Designing a Minibinder Against a DUF596 Domain-Containing Protein

The target is a DUF596 domain-containing protein from Gammaproteobacteria, and the sequence shown may be a single domain of it.

Target sequence: MHPAEFSFADRREIFFWALTRLLKEGRIKLAKHGKFLEGSVDEQVERFRQAFPKTEEEMEDGIWFFDESCPGGAVWVLEDGSLEWT

Starting binder, a 92-residue minibinder and the first running best: SSKKKRLKKILRKGLFLLFYLFGFPPVIVKALKDDEEVDDEEIEKIIEAIKKAAAIKAELLRDLIKKEGPDSPKGKKYQKALDAVEAIIKES

Co-folded model of the target and the binder:
């Protein structure tokens, strides 16, 4: 649980910062319906920003990441180069 | 360390969900970096917190699937979430 003093907007920005970092470092890729998302890291994160709920209630404590409106899920790029789909 | 590797495996099962629930505490940030050491006690504390949260979430999701119906759009969303949460529990 986030500390009570972080706003929803703050938590959104922390998430996007982390997402951008992991994507740029090559630690994860984004995919939906078995296909990797196209575009640069910044373009993919922007799509995530546009889709990300405006209210905390719509997030359903993180269940939103499994909703069809979510642009993609994480695919982990392992140290040996193999992929772990989540 | 082996505990750092265990936390990384757990995070991989539900990365975005776990980021949202726990944010970016130092133990999680450090676990994701190859060149940083993480205190085993801190790792065990966050794994235990993840286990407890996942168990509660799994029960809630099962109730939601029953209420909405497993073939409904919401039920399918909740089932995907439950699959991830159960993988987290199994790994933890």
């Amino acid at each position: 649980m986030h500390p009570a003093e972080f706003s929803f907007a703050d938590r959104r920005e922390i998430f996007f910062w982390a997402l951008t970092r992991l994507l740029k470092e090559g630690r994860i890729k984004l995919a939906k319906h078995g296909k990797f998302l196209e575009g640069s890291v910044d373009e993919q994160v922007e799509r995530f920003r546009q889709a990300f709920p405006k209210t905390e209630e719509e997030m359903e404590d993180g269940i939103w990441f499994f909703d069809e409106s979510c642009p993609g899920g994480a695919v982990w790029v392992l140290e040996d180069g193999s992929l772990e789909w989540t | 360390s082996s505990k750092k590797k265990r936390l990384k495996k757990i995070l991989r099962k539900g990365l975005f969900l776990l980021f949202y629930l726990f944010g970016f505490p130092p133990v999680i940030v450090k676990a994701l970096k190859d060149d940083e050491e993480v205190d085993d006690e801190e790792i065990e504390k966050i794994i235990e917190a993840i286990k407890k949260a996942a168990a509660i979430k799994a029960e809630l999701l099962r109730d939601l699937i029953k209420k909405e119906g497993p073939d409904s759009p919401k039920g399918k969303k909740y089932q995907k979430a439950l699959d991830a949460v159960e993988a987290i529990i199994k790994e933890s």

All the structures and binding outcomes here come from computation; none has been measured.

1. Begin with L17E. L17 sits on the binder's helix 2, where its nonpolar side chain rests against G62 and F66 of the target. The substitution puts a negative charge there. What's the binding outcome of L17E?
Prediction: A reduction, so the starting design remains the running best. E17 still meets the target's F66 but no longer G62, and the binder's L21 loses its contact with D61. The likely reason is that a charged group is a poor partner for the nonpolar ring of F66.

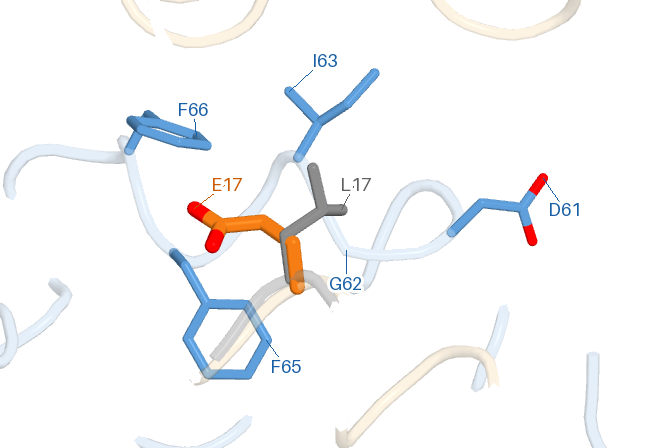
Close-up of L17E, with the old side chain in gray, the new one in orange and the target's D61, G62, I63, F65 and F66 in blue. Only one of the repeated predictions is pictured each time, with dashes for its possible hydrogen bonds; only those that persist from model to model count as bonds in the text.

2. Move to helix 1 of the binder, where R12 lies against the target's W76, L78 and E84 and forms a salt bridge with E84. The round's substitution is R12L, which keeps some bulk but drops the charge. Describe the binding consequence of the R12L variant.
Prediction: Decline. The running best is unchanged. L12 keeps only the contact with W76. Leucine has no charge to pair with the acidic E84, and losing that salt bridge probably accounts for the result.

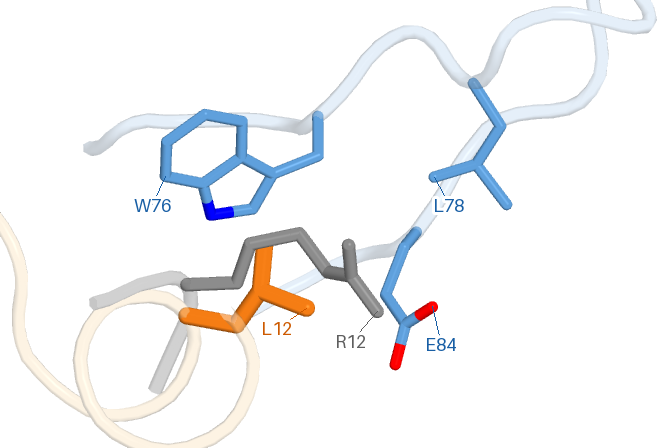
Close-up of R12L, with the target's W76, L78 and E84.

3. Now helix 3 of the binder. L32 touches the target's W76 with its side chain, while its backbone hydrogen-bonds to R27. The substitution is L32A, which trims the side chain to a stub. What does L32A do to the predicted strength of the complex?
Prediction: Weakens it, and the running best stays put. The backbone hydrogen bond to R27 survives, but the contact with W76 goes. Nearby, the binder's K33 gains a salt bridge with E25, which evidently does not compensate. Alanine is probably too small to cover the tryptophan.

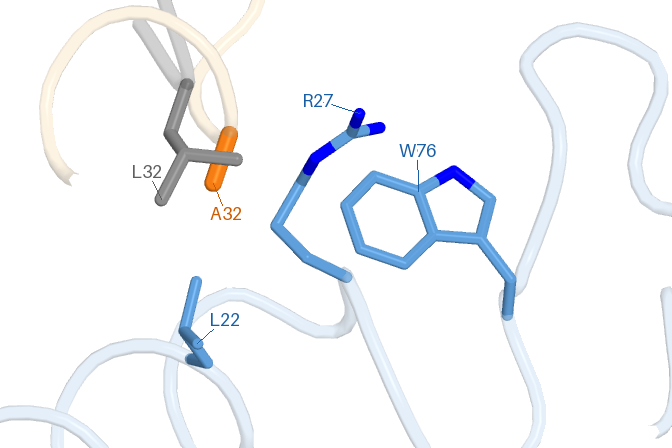
Close-up of L32A, with the target's L22, R27 and W76.

4. Back on helix 2, F19 only grazes the target's F15 and L22. The substitution is F19L, one nonpolar side chain for another, without the aromatic ring. I would be grateful to learn whether the F19L variant is expected to keep, gain or lose binding to the target.
Prediction: Likely to gain binding, and the design with L19 becomes the running best. Yet L19 makes no steady contact with the target at all. The contacts do not explain this gain, and it is better to say so than to invent a cause.

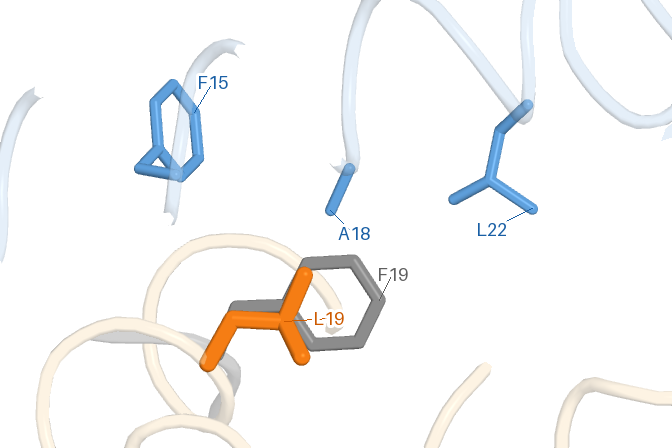
Close-up of F19L, with the target's F15, A18 and L22.

5. Return to position 17, still a leucine in the running best and still set against the target's G62 and F66. This round's substitution is L17I, which changes the branching of the side chain but not its nonpolar character. What's the binding outcome of L17I?
Prediction: No meaningful shift, so L17 is kept. I17 touches the same two target residues. Isoleucine is about the same size as leucine and equally nonpolar, which probably explains why so little changes.

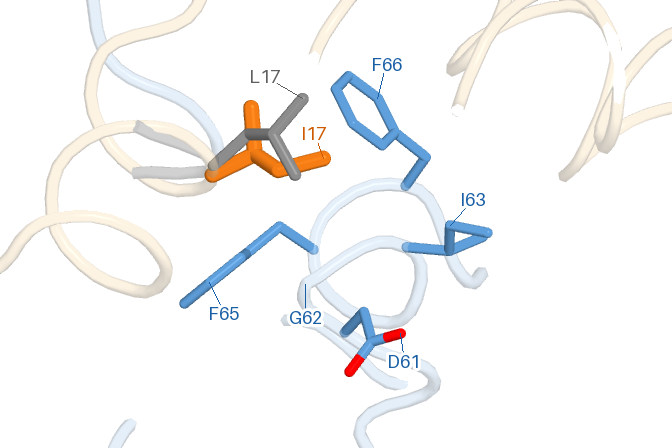
Close-up of L17I, with the target's D61, G62, I63, F65 and F66.

6. On helix 5 of the binder, K80 lies along the target's F66 and forms a salt bridge with E68. The substitution is K80R, one positive charge for another. Describe the binding consequence of the K80R variant.
Prediction: None. The running best keeps K80. R80 holds both earlier contacts and adds a side-chain hydrogen bond to the backbone of F66, but the extra bond brings no predicted benefit. Since the positive charge facing E68 is preserved, a neutral result is reasonable.

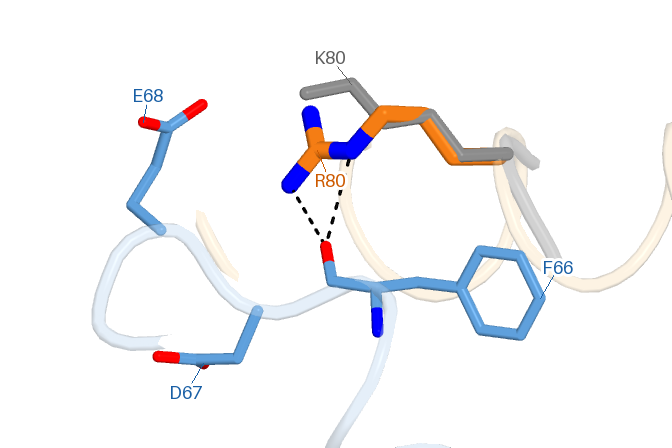
Close-up of K80R, with the target's F66, D67 and E68.

7. Position 17 again, this time with a large aromatic side chain. L17 touches the target's G62 and F66, and the substitution is L17F. What does L17F do to the predicted strength of the complex?
Prediction: Weakens it, and L17 stays in the running best. F17 reaches the same two target residues, so the direct contacts look intact. Elsewhere the binder's R12 loses a backbone hydrogen bond to W76, and L21 loses D61, while F24 gains F15. Perhaps the bulkier ring fits less well here and disturbs its neighbors.

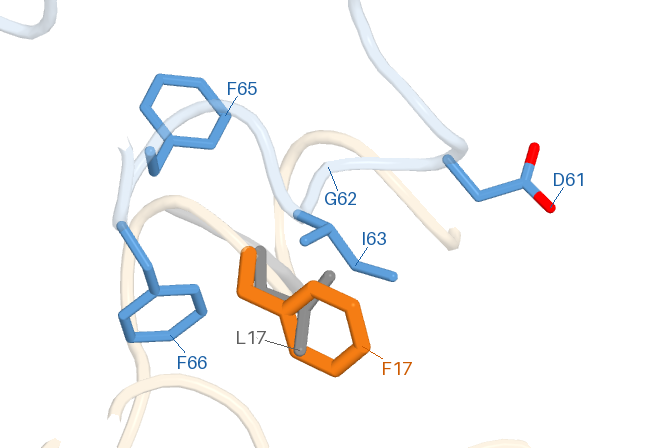
Close-up of L17F, with the target's D61, G62, I63, F65 and F66.

8. Position 32 also returns. In the running best, L32 keeps its backbone hydrogen bond to the target's R27, though its side chain no longer has a steady hold on W76. The substitution is L32F. I would be grateful to learn whether the L32F variant is expected to keep, gain or lose binding to the target.
Prediction: Likely to keep it, with no clear gain, so L32 remains. The backbone bond persists and F32 now meets W76. Phenylalanine, like leucine, is large and nonpolar, which may be why it is tolerated where alanine was not.

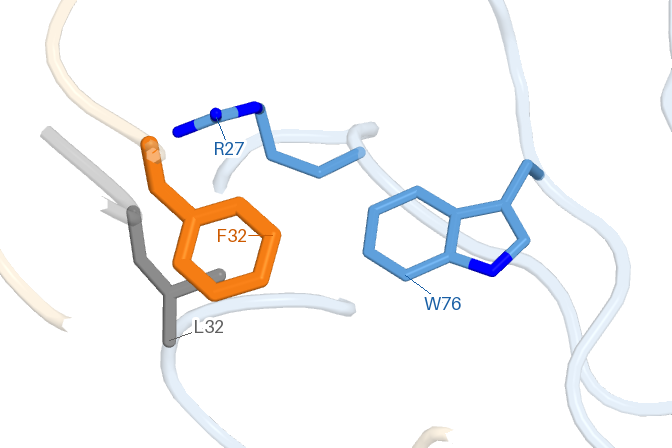
Close-up of L32F, with the target's R27 and W76.

9. Next door on helix 3, K33 makes no steady contact with the target, and in the starting design its positive charge lay close to the target's R21, also positive. The substitution is K33F. What's the binding outcome of K33F?
Prediction: An improvement, and the design with F33 becomes the running best. F33 settles against W17, R21 and L22 of the target. The binder's D35 also gains a salt bridge with R21, and F24 gains contact with F15. A nonpolar aromatic ring probably suits W17 and L22 better than a charged lysine does.

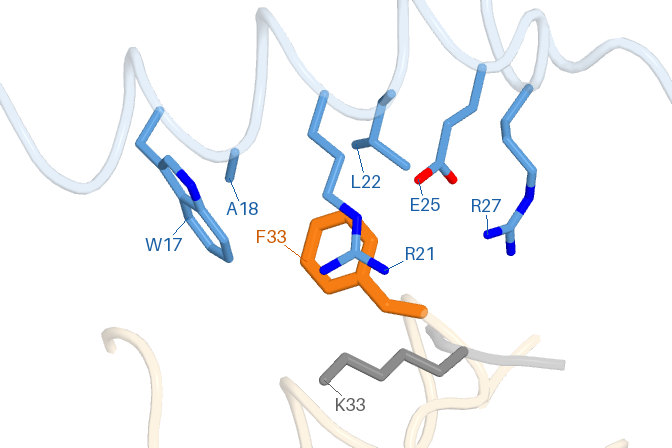
Close-up of K33F, with the target's W17, A18, R21, L22, E25 and R27.

10. Consider Y20 on helix 2, one of the binder's busiest residues, which touches F8, R11, M59, D61, G62 and F65 of the target. The substitution is Y20W, a larger aromatic. Describe the binding consequence of the Y20W variant.
Prediction: None. Y20 stays in the running best. W20 keeps all those contacts, adds R12, F15 and F52, and forms hydrogen bonds to E56 and, through its backbone, to R11. Tyrosine and tryptophan are both large aromatics, so either may fill this site adequately.

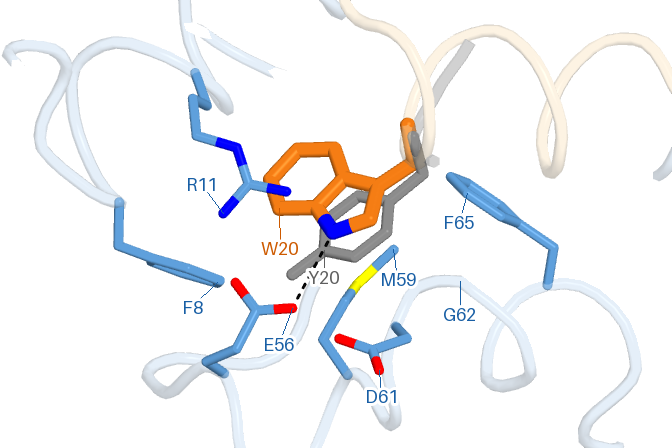
Close-up of Y20W, with the target's F8, R11, E56, M59, D61, G62 and F65.

11. Far along helix 5, the binder's small A84 touches the target's F66. The substitution is A84W, about the largest increase in size available. What does A84W do to the predicted strength of the complex?
Prediction: Weakens it, by a wide margin, and A84 stays. W84 still meets F66 and gains T86, including a hydrogen bond to its backbone. But the binder's R12 loses contact with the target's E84, F16 loses I28, and L17 loses F66. The likely reason is size: so bulky a side chain may push neighboring contacts out of place.

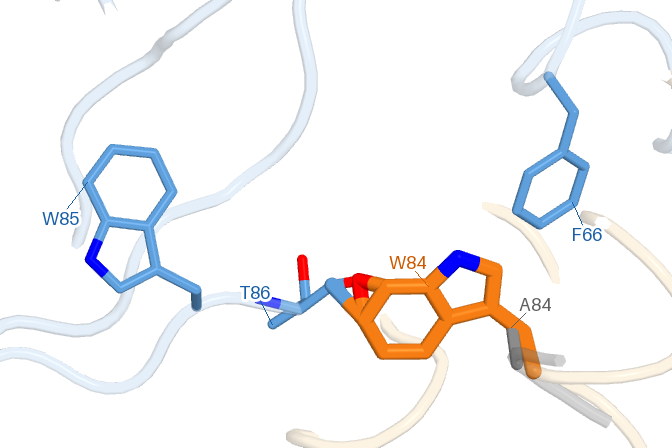
Close-up of A84W, with the target's F66, W85 and T86.

12. On helix 4, the binder's K57 forms a salt bridge with the target's D61. The substitution is K57E, which reverses the charge. I would be grateful to learn whether the K57E variant is expected to keep, gain or lose binding to the target.
Prediction: Likely to lose binding, and heavily, so K57 is kept. E57 has no steady contact with the target, the binder shifts in its modelled position, and R12 gives up its salt bridge with E84. Two negative charges repel, so placing glutamate opposite D61 is the probable cause.

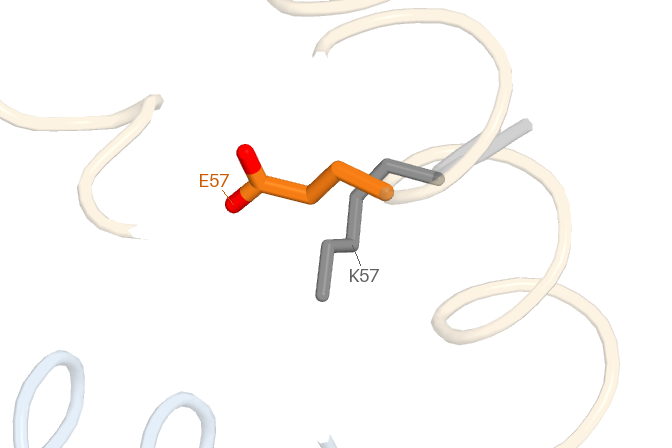
Close-up of K57E, with the old binder laid onto the new pose and no target residue close enough to be drawn.

13. In the loop after helix 2, F24 touches the target's I14, F15 and A18. The substitution is F24G, which removes the side chain altogether. What's the binding outcome of F24G?
Prediction: An improvement, and the design with G24 becomes the running best. G24 itself only brushes F6 and I14. Meanwhile the binder's L19 picks up F15 and A18, and L15 picks up L22, although R12, F16 and L17 each lose a contact. Removing the large ring may make room for L19, but the contacts do not settle the matter.

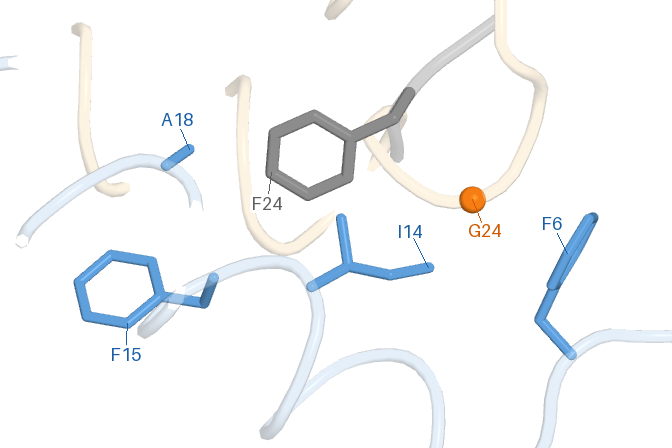
Close-up of F24G, with the target's F6, I14, F15 and A18.

14. L15, on helix 2, now touches L22, I28 and W76 of the target. The substitution is L15V, slightly shorter and still nonpolar. Describe the binding consequence of the L15V variant.
Prediction: None. L15 stays in the running best. V15 keeps W76 but lets go of L22 and I28, while the binder's F16 regains I28 and P25 loses F6. Valine's nonpolar contact with W76 may be enough to hold the result level.

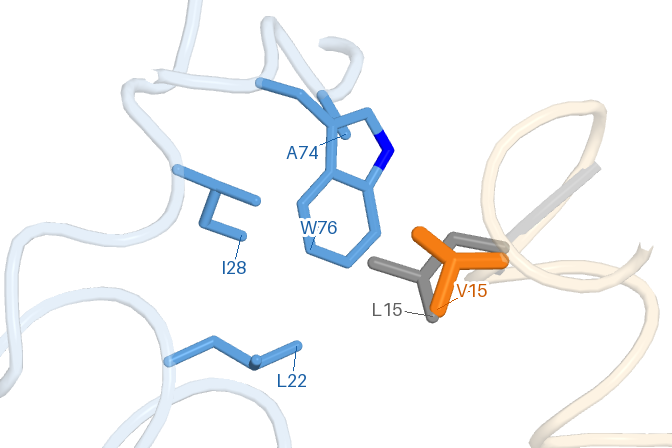
Close-up of L15V, with the target's L22, I28, A74 and W76.

15. Also on helix 2, L21 rests against the target's D61. The substitution is L21P. What does L21P do to the predicted strength of the complex?
Prediction: Weakens it, and L21 stays. P21 makes only faint contact with H2, R11 and D61. The binder's Y20 gains a hydrogen bond to E56 but loses D61 and G62, while K57 regains its salt bridge with D61. Proline fits poorly within a helix, so a local disturbance is a reasonable guess.

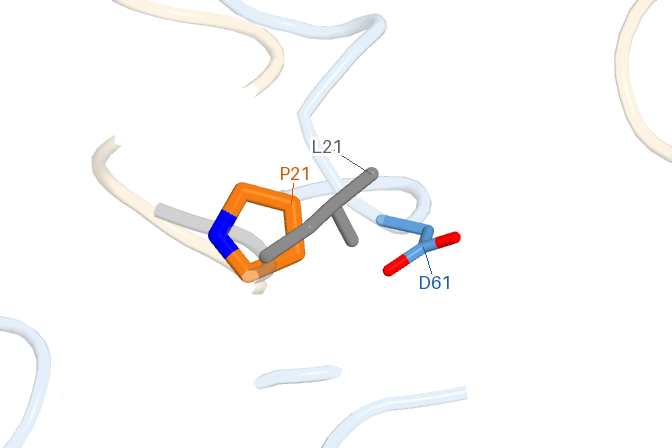
Close-up of L21P, with the target's D61.

16. Y20W returns, now tried in a running best that carries L19, F33 and G24. Here Y20 touches F8, R11, F52, M59, D61, G62 and F65 of the target. I would be grateful to learn whether the Y20W variant is expected to keep, gain or lose binding to the target.
Prediction: Likely to keep it, as before, so Y20 remains. W20 retains every one of those contacts, adds R12 and E56, and again hydrogen-bonds to E56 and, through its backbone, to R11. The two aromatics once more appear interchangeable.

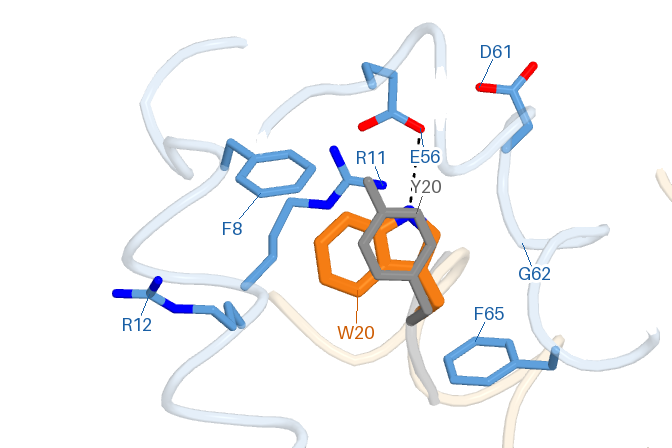
Close-up of Y20W, with the target's F8, R11, R12, E56, D61, G62 and F65.

The best design overall is the running best from round 13, which carries F19L, K33F and F24G and is predicted to bind far better than the starting design.

Final binder sequence: SSKKKRLKKILRKGLFLLLYLFGGPPVIVKALFDDEEVDDEEIEKIIEAIKKAAAIKAELLRDLIKKEGPDSPKGKKYQKALDAVEAIIKES

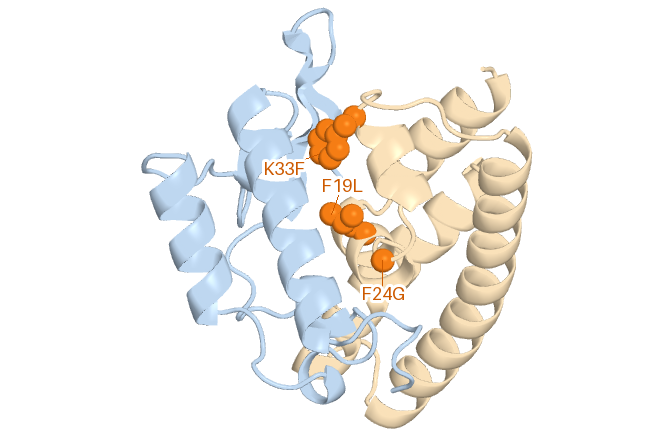
The whole final complex, with the target in pale blue, the binder in pale orange and the side chains that differ from the start shown as orange spheres.

What, then, does this target want from a binder? The predictions favor a nonpolar helix 2 at the center. F16 lies among the target's F15, L19, L30, F48 and F65, though no round tests it. Position 17 favors a medium-sized nonpolar side chain: leucine and isoleucine do equally well, while glutamate and phenylalanine do worse. Position 15 accepts leucine or valine, and position 20 accepts tyrosine or tryptophan.

On helix 3, position 32 favors a large nonpolar side chain over alanine, and position 33 favors phenylalanine over lysine, beside W17 and L22 of the target. Around this core, positive charges should face the target's acidic residues: R12 opposite E84, and K57 opposite D61. At position 80, lysine and arginine serve alike.

The predictions advise against reversing the charge at 57, placing a bulky tryptophan at 84, or putting proline at 21. They also favor leucine at 19 and glycine at 24, though the contacts leave the reasons open. A last lesson is that added contacts do not guarantee a gain: Y20W adds several in both its rounds and is never predicted to bind better.